Editing a minibinder against a Nitrobacteraceae tetratricopeptide repeat protein

The binder covers a helical surface toward the C-terminal end of its target, a tetratricopeptide repeat protein from Nitrobacteraceae. On this surface, leucine and alanine side chains lie alongside several arginines.

Target sequence, which may be one domain of the protein: MRRYLLPRPSAVVTAIVLVAAATGSASAQSLNQGVSALNRQDFQRASRIFIPLAEHGNASAQAYLGYLFQTGRGVPQNLTEAAMWYRRAAEQGDSLAQYSLGLLYDRGQGVPRDIVEAGKWLNLATAAAPPAARDARQRIRDAVNGKMSRGELAQARLRALEWAPTREH

Starting binder, 68 residues long: MTPEERKQRKKDVKVAEKAHALAKKKYKEAKEKAKEGTKKSKEEYKAAGNALRETGEHLGNSKKDLAQ

Predicted structure:
């Protein structure tokens, strides 16, 4: 037992390797646990899981946390906080966050209304949409575009084309 | 049309030209990248093609507005 319990050098090295591999998998597993809680409508648990992931730069967790603040599920409703979390995820390229942020700008919810910013984010969200969602997002984008002047349309398109994702980590 | 309206329409054409030129650049890059054959690269190529078409149509309409 004592030779088998040479715990420091061999056990520590083994544990470090396992922790390193599990750390990558644990981040993916933690996100999946948050999504499972969300699907079961356990919104308090979902928010507790998403908050540390979002703070450390996980774009999907940031988008989900934005949704929870927007709807007041698991956390008190706060549209300003929702817009801030959606923006962090949108800047990382999360298309659902880009879509949601675009709608918040169109409506002036949590941010001052800005139709050019709405157009920018909806252009990005449509371009990044999965094929099954692209037509529906394009219809919403086109409806918002109908509120813009020709100059505002061009500015929104230019801003979207100039945009590039920024990873937080 | 007033001088102020003409000045604004010239600015609108300039912005539309910048957007179309950038969409052309992104289209060429996406077309080359689509040779990788991945689902993501093909989707990006389709999206870049749509942006090229849309910015081209908008530029044409902006030029028509200025010419009136």
């Amino acid at each position: 037992m004592r030779r088998y319990l040479l715990p420091r050098p061999s056990a520590v090295v083994t544990a470090i390797v396992l922790v390193a591999a599990a750390t990558g998998s644990a981040s993916a597993q933690s996100l999946n646990q948050g999504v499972s809680a969300l699907n079961r409508q356990d919104f308090q648990r979902a928010s507790r899981i998403f908050i540390p992931l979002a703070e450390h730069g996980n774009a999907s967790a940031q988008a989900y946390l934005g949704y929870l603040f927007q709807t007041g599920r698991g956390v008190p409703q706060n549209l300003t906080e929702a817009a801030m979390w959606y923006r962090r995820a949108a800047e990382q390229g999360d298309s659902l966050a880009q879509y949601s942020l675009g709608l918040l700008y169109d409506r002036g919810q949590g941010v001052p209304r800005d139709i050019v910013e709405a157009g920018k984010w909806l252009n990005l969200a449509t371009a990044a949409a999965p094929p099954a969602a692209r037509d529906a997002r394009q219809r919403i984008r086109d409806a918002v575009n109908g509120k813009m002047s020709r100059g505002e349309l061009a500015q929104a398109r230019l801003r979207a084309l100039e945009w590039a994702p920024t990873r937080e980590h | 049309m007033t001088p102020e309206e003409r000045k604004q329409r010239k600015k609108d054409v300039k912005v539309a030209e910048k957007a179309h030129a950038l969409a052309k650049k992104k289209y060429k890059e996406a077309k080359e990248k689509a040779k990788e054959g991945t689902k993501k690269s093909k989707e990006e190529y389709k999206a870049a093609g749509n942006a090229l078409r849309e910015t081209g149509e908008h530029l044409g309409n902006s030029k028509k507005d200025l010419a009136q």

Every structure and every effect on binding described here is computed from a model of the interface, and none is measured.

At the start, the binder's first helix follows the target from G151 to E162. Binder D12 rests against G151, V15 against A154 and Q155, and K18 and A19 against L158, while L22, A23 and K26 gather around L161. On the second helix, binder E43, E54 and D65 form salt bridges with target R134, R141 and R150, respectively. Binder A47 touches A127, and H58 sits among R150, L153, A154 and R157. Each trial edits the best design so far, called the parent, and is compared with it. All edits are to the binder.

Trial 1. A16K, within the binding region of the first helix, is predicted to strongly disfavor binding. The parent's A16 only grazes target A154, and with lysine there the complex cannot be modelled reliably. A long, positive side chain may be hard to fit so near the target helix and its arginines. The starting design remains the parent.

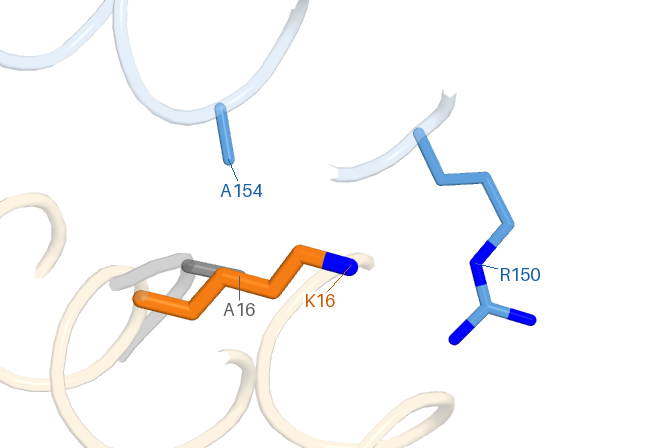
A16K beside target R150 and A154, with the old side chain in gray, the new one in orange and target residues in blue. Each close-up shows one of several predicted models, with close polar atoms joined by dashes; the description keeps to bonds found in a majority of the models.

Trial 2. In silico, the A23G variant's affinity improves over the parent. A23 leans on target L161, whereas glycine hardly reaches it. Elsewhere, binder K18 gains a salt bridge with E162, E54 gains one with R157, and T55 meets R157. Binder H58 gives up its contact with R150 and its hydrogen bonds to that residue's backbone and to R157. Glycine usually costs a helix some stability, but removing the methyl group here may let the binder settle into a better position. A23G is carried forward in the new parent.

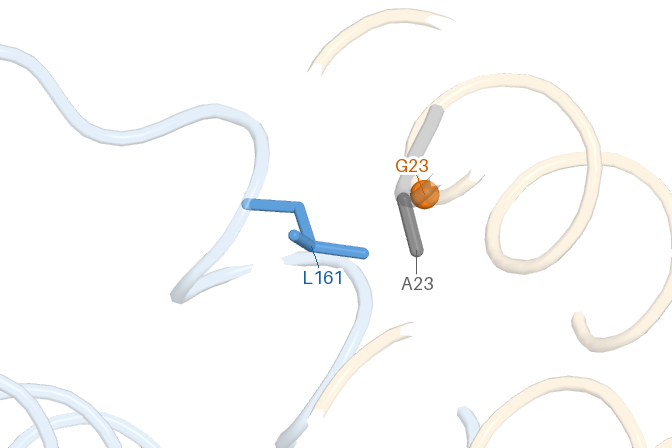
A23G beside target L161.

Trial 3. In the A51G/E54R variant, predicted recognition of the target is much poorer. In the parent, A51 lies against target R157 and E54 pairs with R141 and R157. The variant yields no dependable binding arrangement. Placing an arginine between two target arginines would turn attraction into repulsion, and glycine removes a small packing surface, but this trial cannot separate the two effects.

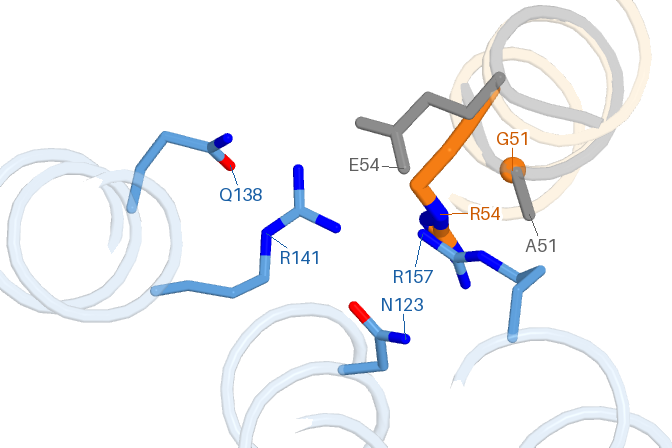
A51G/E54R laid onto the parent's pose, with target N123, Q138, R141 and R157.

Trial 4. Where D65R is made, the binder's predicted affinity drops sharply. D65, near the end of the second helix, forms a salt bridge with target R150. With arginine in its place, the model finds no convincing complex. The likely cause is the charge reversal, which removes an ion pair and sets positive against positive.

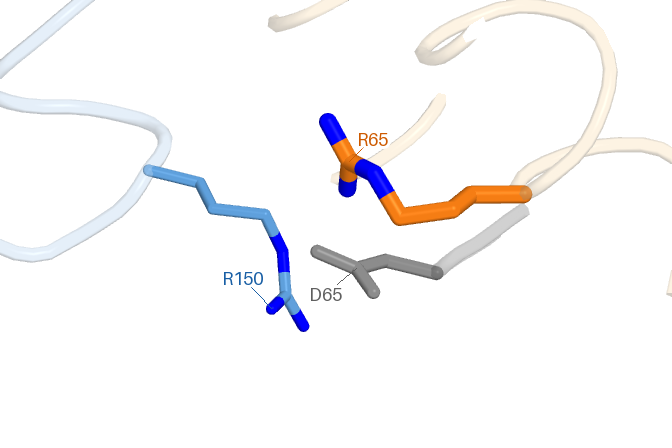
D65R beside target R150.

Trial 5. E43T/A51M is predicted to disfavor binding. In this parent E43 only brushes target P131 and R134, and threonine is similarly distant from A127 and R134. Methionine keeps the contact that A51 makes with R157 and extends to N123 and L161. Binder H58 regains its hold on R150, but the salt bridge from K18 to E162 and the packing of N61 against R150 are lost. The larger side chain may shift the helices, although either edit could be responsible.

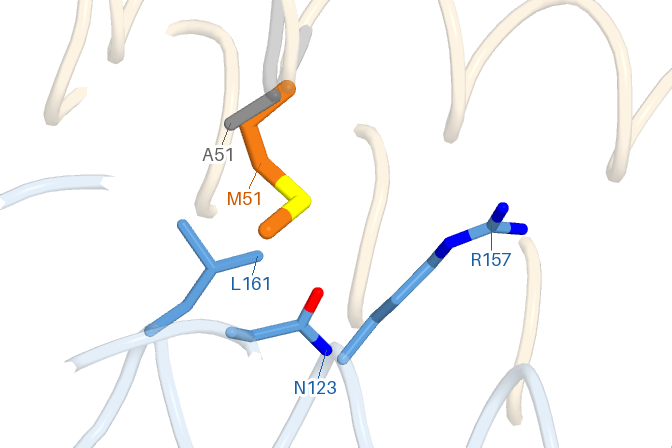
A51M beside target N123, R157 and L161.

Trial 6. The N61E variant's computed affinity declines steeply relative to the parent. N61, on the second helix, lies against target R150 and hydrogen bonds to it. Glutamate stays in contact and forms a salt bridge instead, while binder T55 loses touch with R157. An acid beside an arginine looks attractive, and the contacts do not readily explain so large a decline. One possibility is that R150, paired with binder D65 in the parent, has little to gain from another acid.

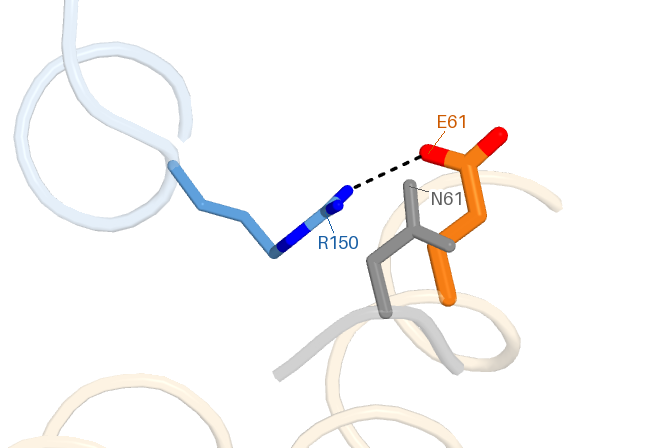
N61E beside target R150.

Trial 7. With E54L, modelled recognition of the target is far poorer. The parent's glutamate bridges target R141 and R157, and the leucine variant has no trustworthy placement on the target. Leucine suits a helix but cannot pair with either arginine. Since this edit stands alone and adds no positive charge, it suggests that losing the acid is costly even without repulsion.

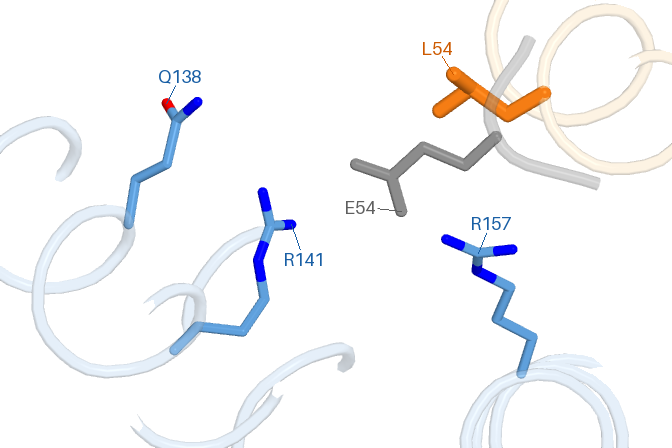
E54L beside target Q138, R141 and R157.

Trial 8. Where A16W/H58M is made, predicted affinity falls a long way. Tryptophan spreads over target L153, A154 and R157, well beyond the reach of alanine. Methionine keeps no consistent contact, whereas H58 lies against L153 and A154. Binder D12 leaves G151, A19 leaves L158, and K18 loses its salt bridge with E162, while binder R9 comes close to the like-charged R150. The large ring may take the space used by residue 58 and pry the first helix away, though neither edit is tested alone.

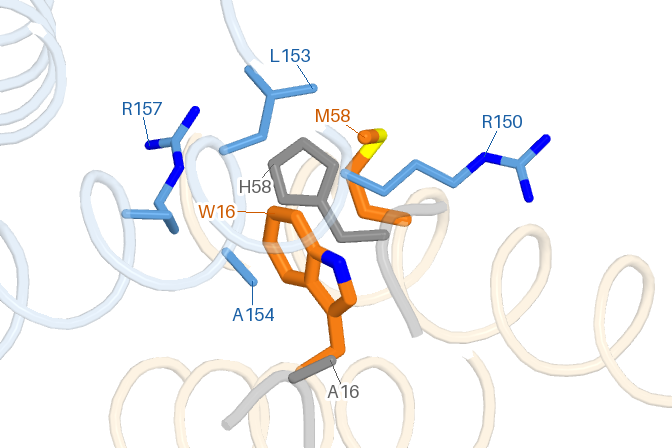
A16W/H58M with target R150, L153, A154 and R157.

Trial 9. E43F, on the second helix, is computed to weigh heavily against binding. Glutamate makes only glancing contact with target P131 and R134, while phenylalanine lies against R134. Aromatic rings can stack favorably with arginine, and no other contact changes, so the contacts leave this result unexplained.

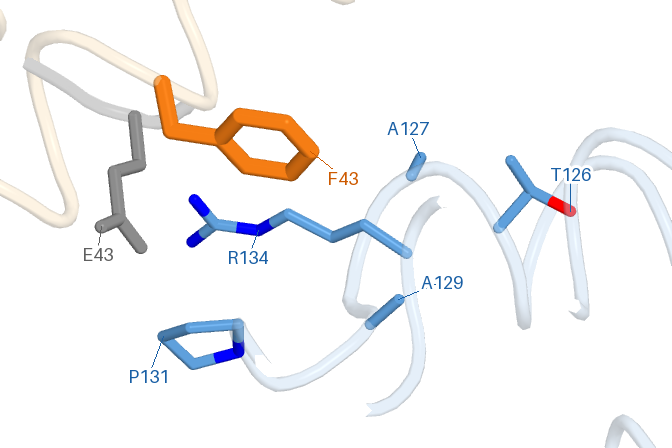
E43F with target T126, A127, A129, P131 and R134.

Trial 10. In silico, the E54G variant's affinity is far below the parent's. Glycine has no side chain to reach target R141 and R157, and no credible complex emerges. Arginine, leucine and glycine differ widely in size and chemistry, so their shared lack of a carboxylate is the simplest explanation for their results at position 54.

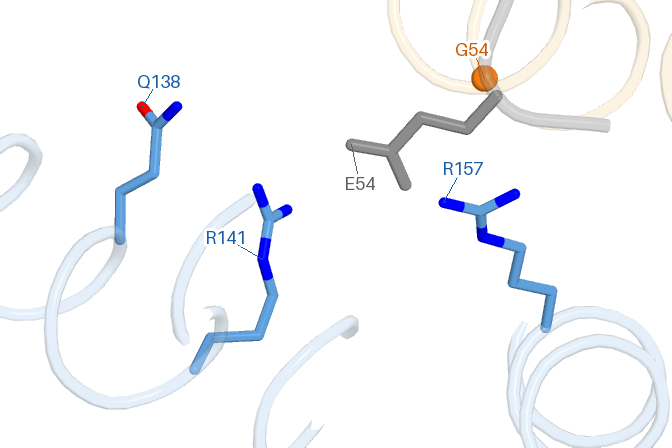
E54G beside target Q138, R141 and R157.

Trial 11. In the L22I variant, recognition of the target is predicted to be much weaker. Isoleucine touches target L161 and E162 just as leucine does. Farther away, however, binder D12 loses G151, A47 loses A127, and E54 loses its salt bridge with R141. Isoleucine branches closer to the backbone, and that difference in shape may tilt the binder enough to disturb both helices.

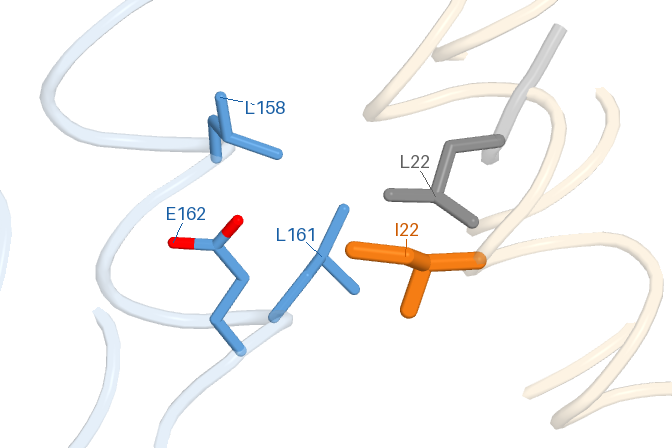
L22I beside target L158, L161 and E162.

Trial 12. With E43G/D65E, the binder's expected affinity drops markedly. Glycine gives up the faint contacts of E43, while the longer acid at 65 keeps the salt bridge with target R150 and also lies against it. Binder H58 regains R150, but D12 parts from G151, K18 from E162, and T55 from R157. Glycine may loosen the helix, or the extra reach of glutamate may displace it; the pair does not reveal which.

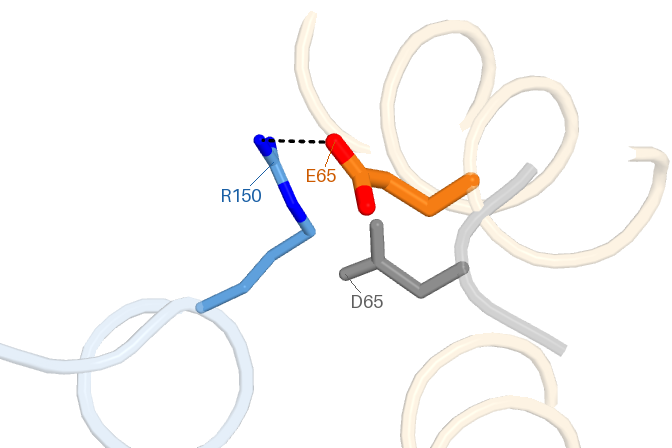
D65E beside target R150.

Trial 13. A47V/A51I is predicted to disfavor binding. Valine keeps the contact of A47 with target A127 and adds R134. Isoleucine loses the contact of A51 with R157 and only skims A127 and L161. Although binder H58 again engages R150, both the E54 salt bridge and the T55 contact with R157 disappear. Added bulk on this face of the second helix may disturb the residues gathered around R157. The parent still carries A23G alone.

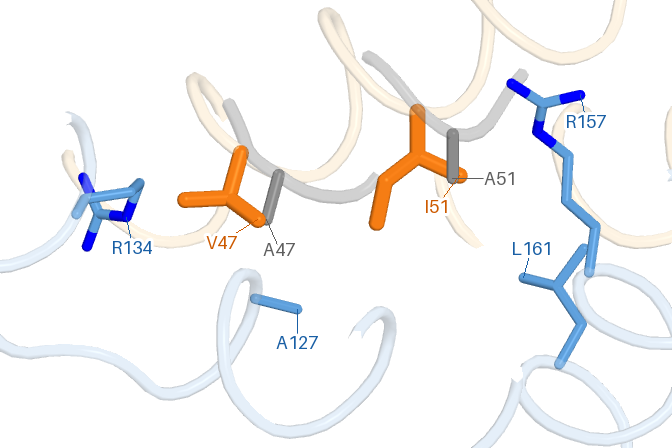
A47V/A51I with target A127, R134, R157 and L161.

Trial 14. The A19I variant's modelled affinity declines greatly relative to the parent. A19, in the middle of the first helix's binding face, sits against target L158. With isoleucine, the binder cannot be placed with confidence. A larger hydrophobic residue might seem a natural partner for leucine, but the helices probably approach too closely here to fit it comfortably.

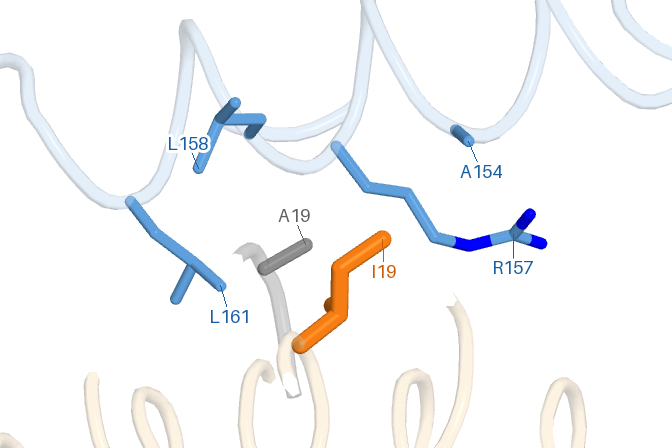
A19I with target A154, R157, L158 and L161.

Trial 15. In the E54Y variant, computed recognition of the target is far poorer. Tyrosine replaces the acid that pairs with target R141 and R157, and the predicted binding arrangement is again uncertain. Its ring and hydroxyl can in principle interact with arginine, but they do not appear to substitute for a negative charge here.

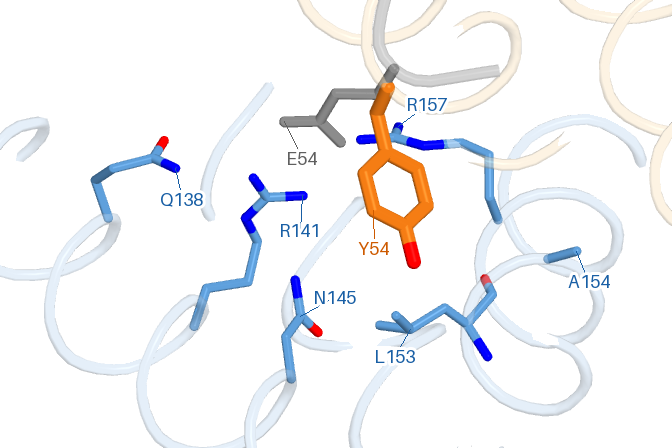
E54Y laid onto the parent's pose, with target Q138, R141, N145, L153, A154 and R157.

Trial 16. Where V15L/H58D is made, the binder's predicted affinity climbs. V15 lies against target A154, Q155 and L158, whereas leucine touches these and G151 only lightly. Aspartate at 58 keeps the histidine's contact with L153, drops A154 and forms a salt bridge with R157. Binder D12 shifts its packing from G151 to R150, K18 loses its salt bridge with E162, and K46 comes near the like-charged R134. The new ion pair and leucine's greater preference for helices are both plausible contributors, but neither edit is isolated. Both join A23G in the new parent.

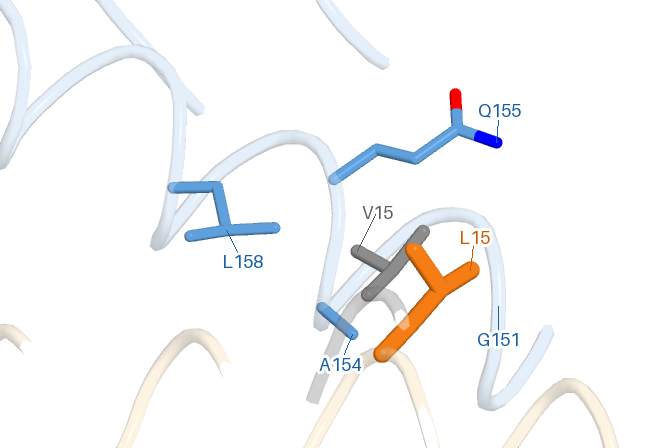
V15L with target G151, A154, Q155 and L158.

Trial 17. A47V has a neutral predicted influence on binding. Valine rests against target A127, as alanine does. Binder K26 gains a hydrogen bond to the backbone of L161, and K46 moves away from R134, with no clear net benefit. This tolerance points toward A51I as the trouble in trial 13, although the parent differs. A47V is not carried forward.

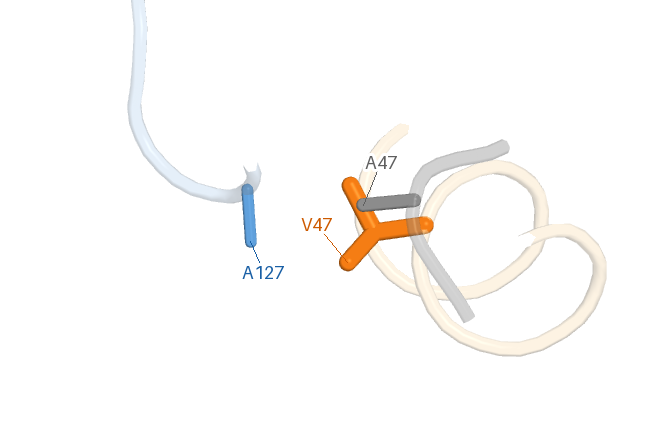
A47V beside target A127.

Trial 18. In silico, the A16T/A19I variant's affinity falls far short of the parent's. Threonine loses the slight contact that A16 has with target A154, while isoleucine touches A154 as well as L158. Binder L15 presses closer to A154, but K18 loses L158, K26 loses L161, and A47 loses A127. This fits the crowding inferred for A19I alone in trial 14, and it leaves the effect of A16T unknown.

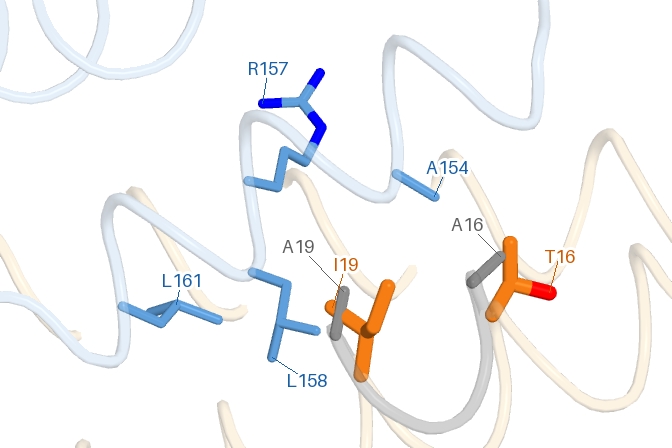
A16T/A19I with target A154, R157, L158 and L161.

Trial 19. In the E43R/D58N variant, predicted recognition of the target is intact, about level with the parent's. E43 has no regular contact in this parent, and arginine just reaches target A127, A128 and A129. Asparagine stays against L153 but trades the salt bridge with R157 for a hydrogen bond to the backbone of R150. Binder D12 picks up packing with G151, A19 gains A154, and L22 exchanges E162 for L158. A negative charge at 58 therefore seems dispensable, at least alongside E43R. The parent is kept.

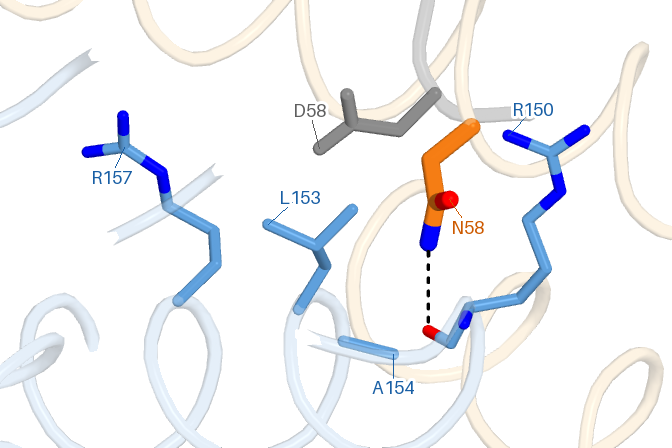
D58N with target R150, L153, A154 and R157.

The best design overall is the trial 16 variant, V15L/A23G/H58D relative to the start. It has a confidently modelled interface and is predicted to bind far better than the starting design.

Final binder: MTPEERKQRKKDVKLAEKAHALGKKKYKEAKEKAKEGTKKSKEEYKAAGNALRETGEDLGNSKKDLAQ

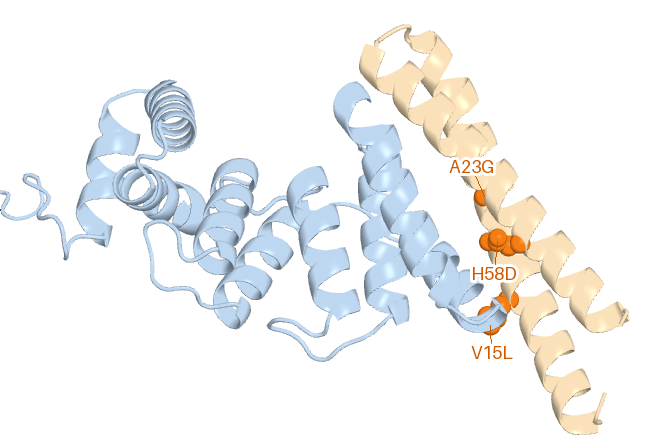
The whole final complex, with the target in pale blue, the binder in pale orange and the side chains that differ from the start as orange spheres.

For this target, the predictions favor well-placed acids on the binder's second helix. The clearest case is E54, between target R141 and R157, where every replacement tried is strongly disfavored. Aspartate at 65 suits R150, and reversing its charge is costly. Position 58, beside L153, accommodates a short polar residue, either aspartate or asparagine in the combinations tried. Extra negative charge does not always help, since R150 is better served by binder N61 than by glutamate.

Along the target's A154, L158 and L161, the predictions favor a close fit: alanine at binder positions 16 and 19, leucine at 22 and glycine at 23, with K18 and K26 lying alongside and D12 meeting R150 and G151. Leucine at 15 is supported only together with H58D. Alanine is the safest choice at 51, while 47 accepts alanine or valine. The changes to avoid are removing the acid at 54, adding bulk at 16, 19 or 51, and placing isoleucine at 22, phenylalanine at 43 or arginine at 65.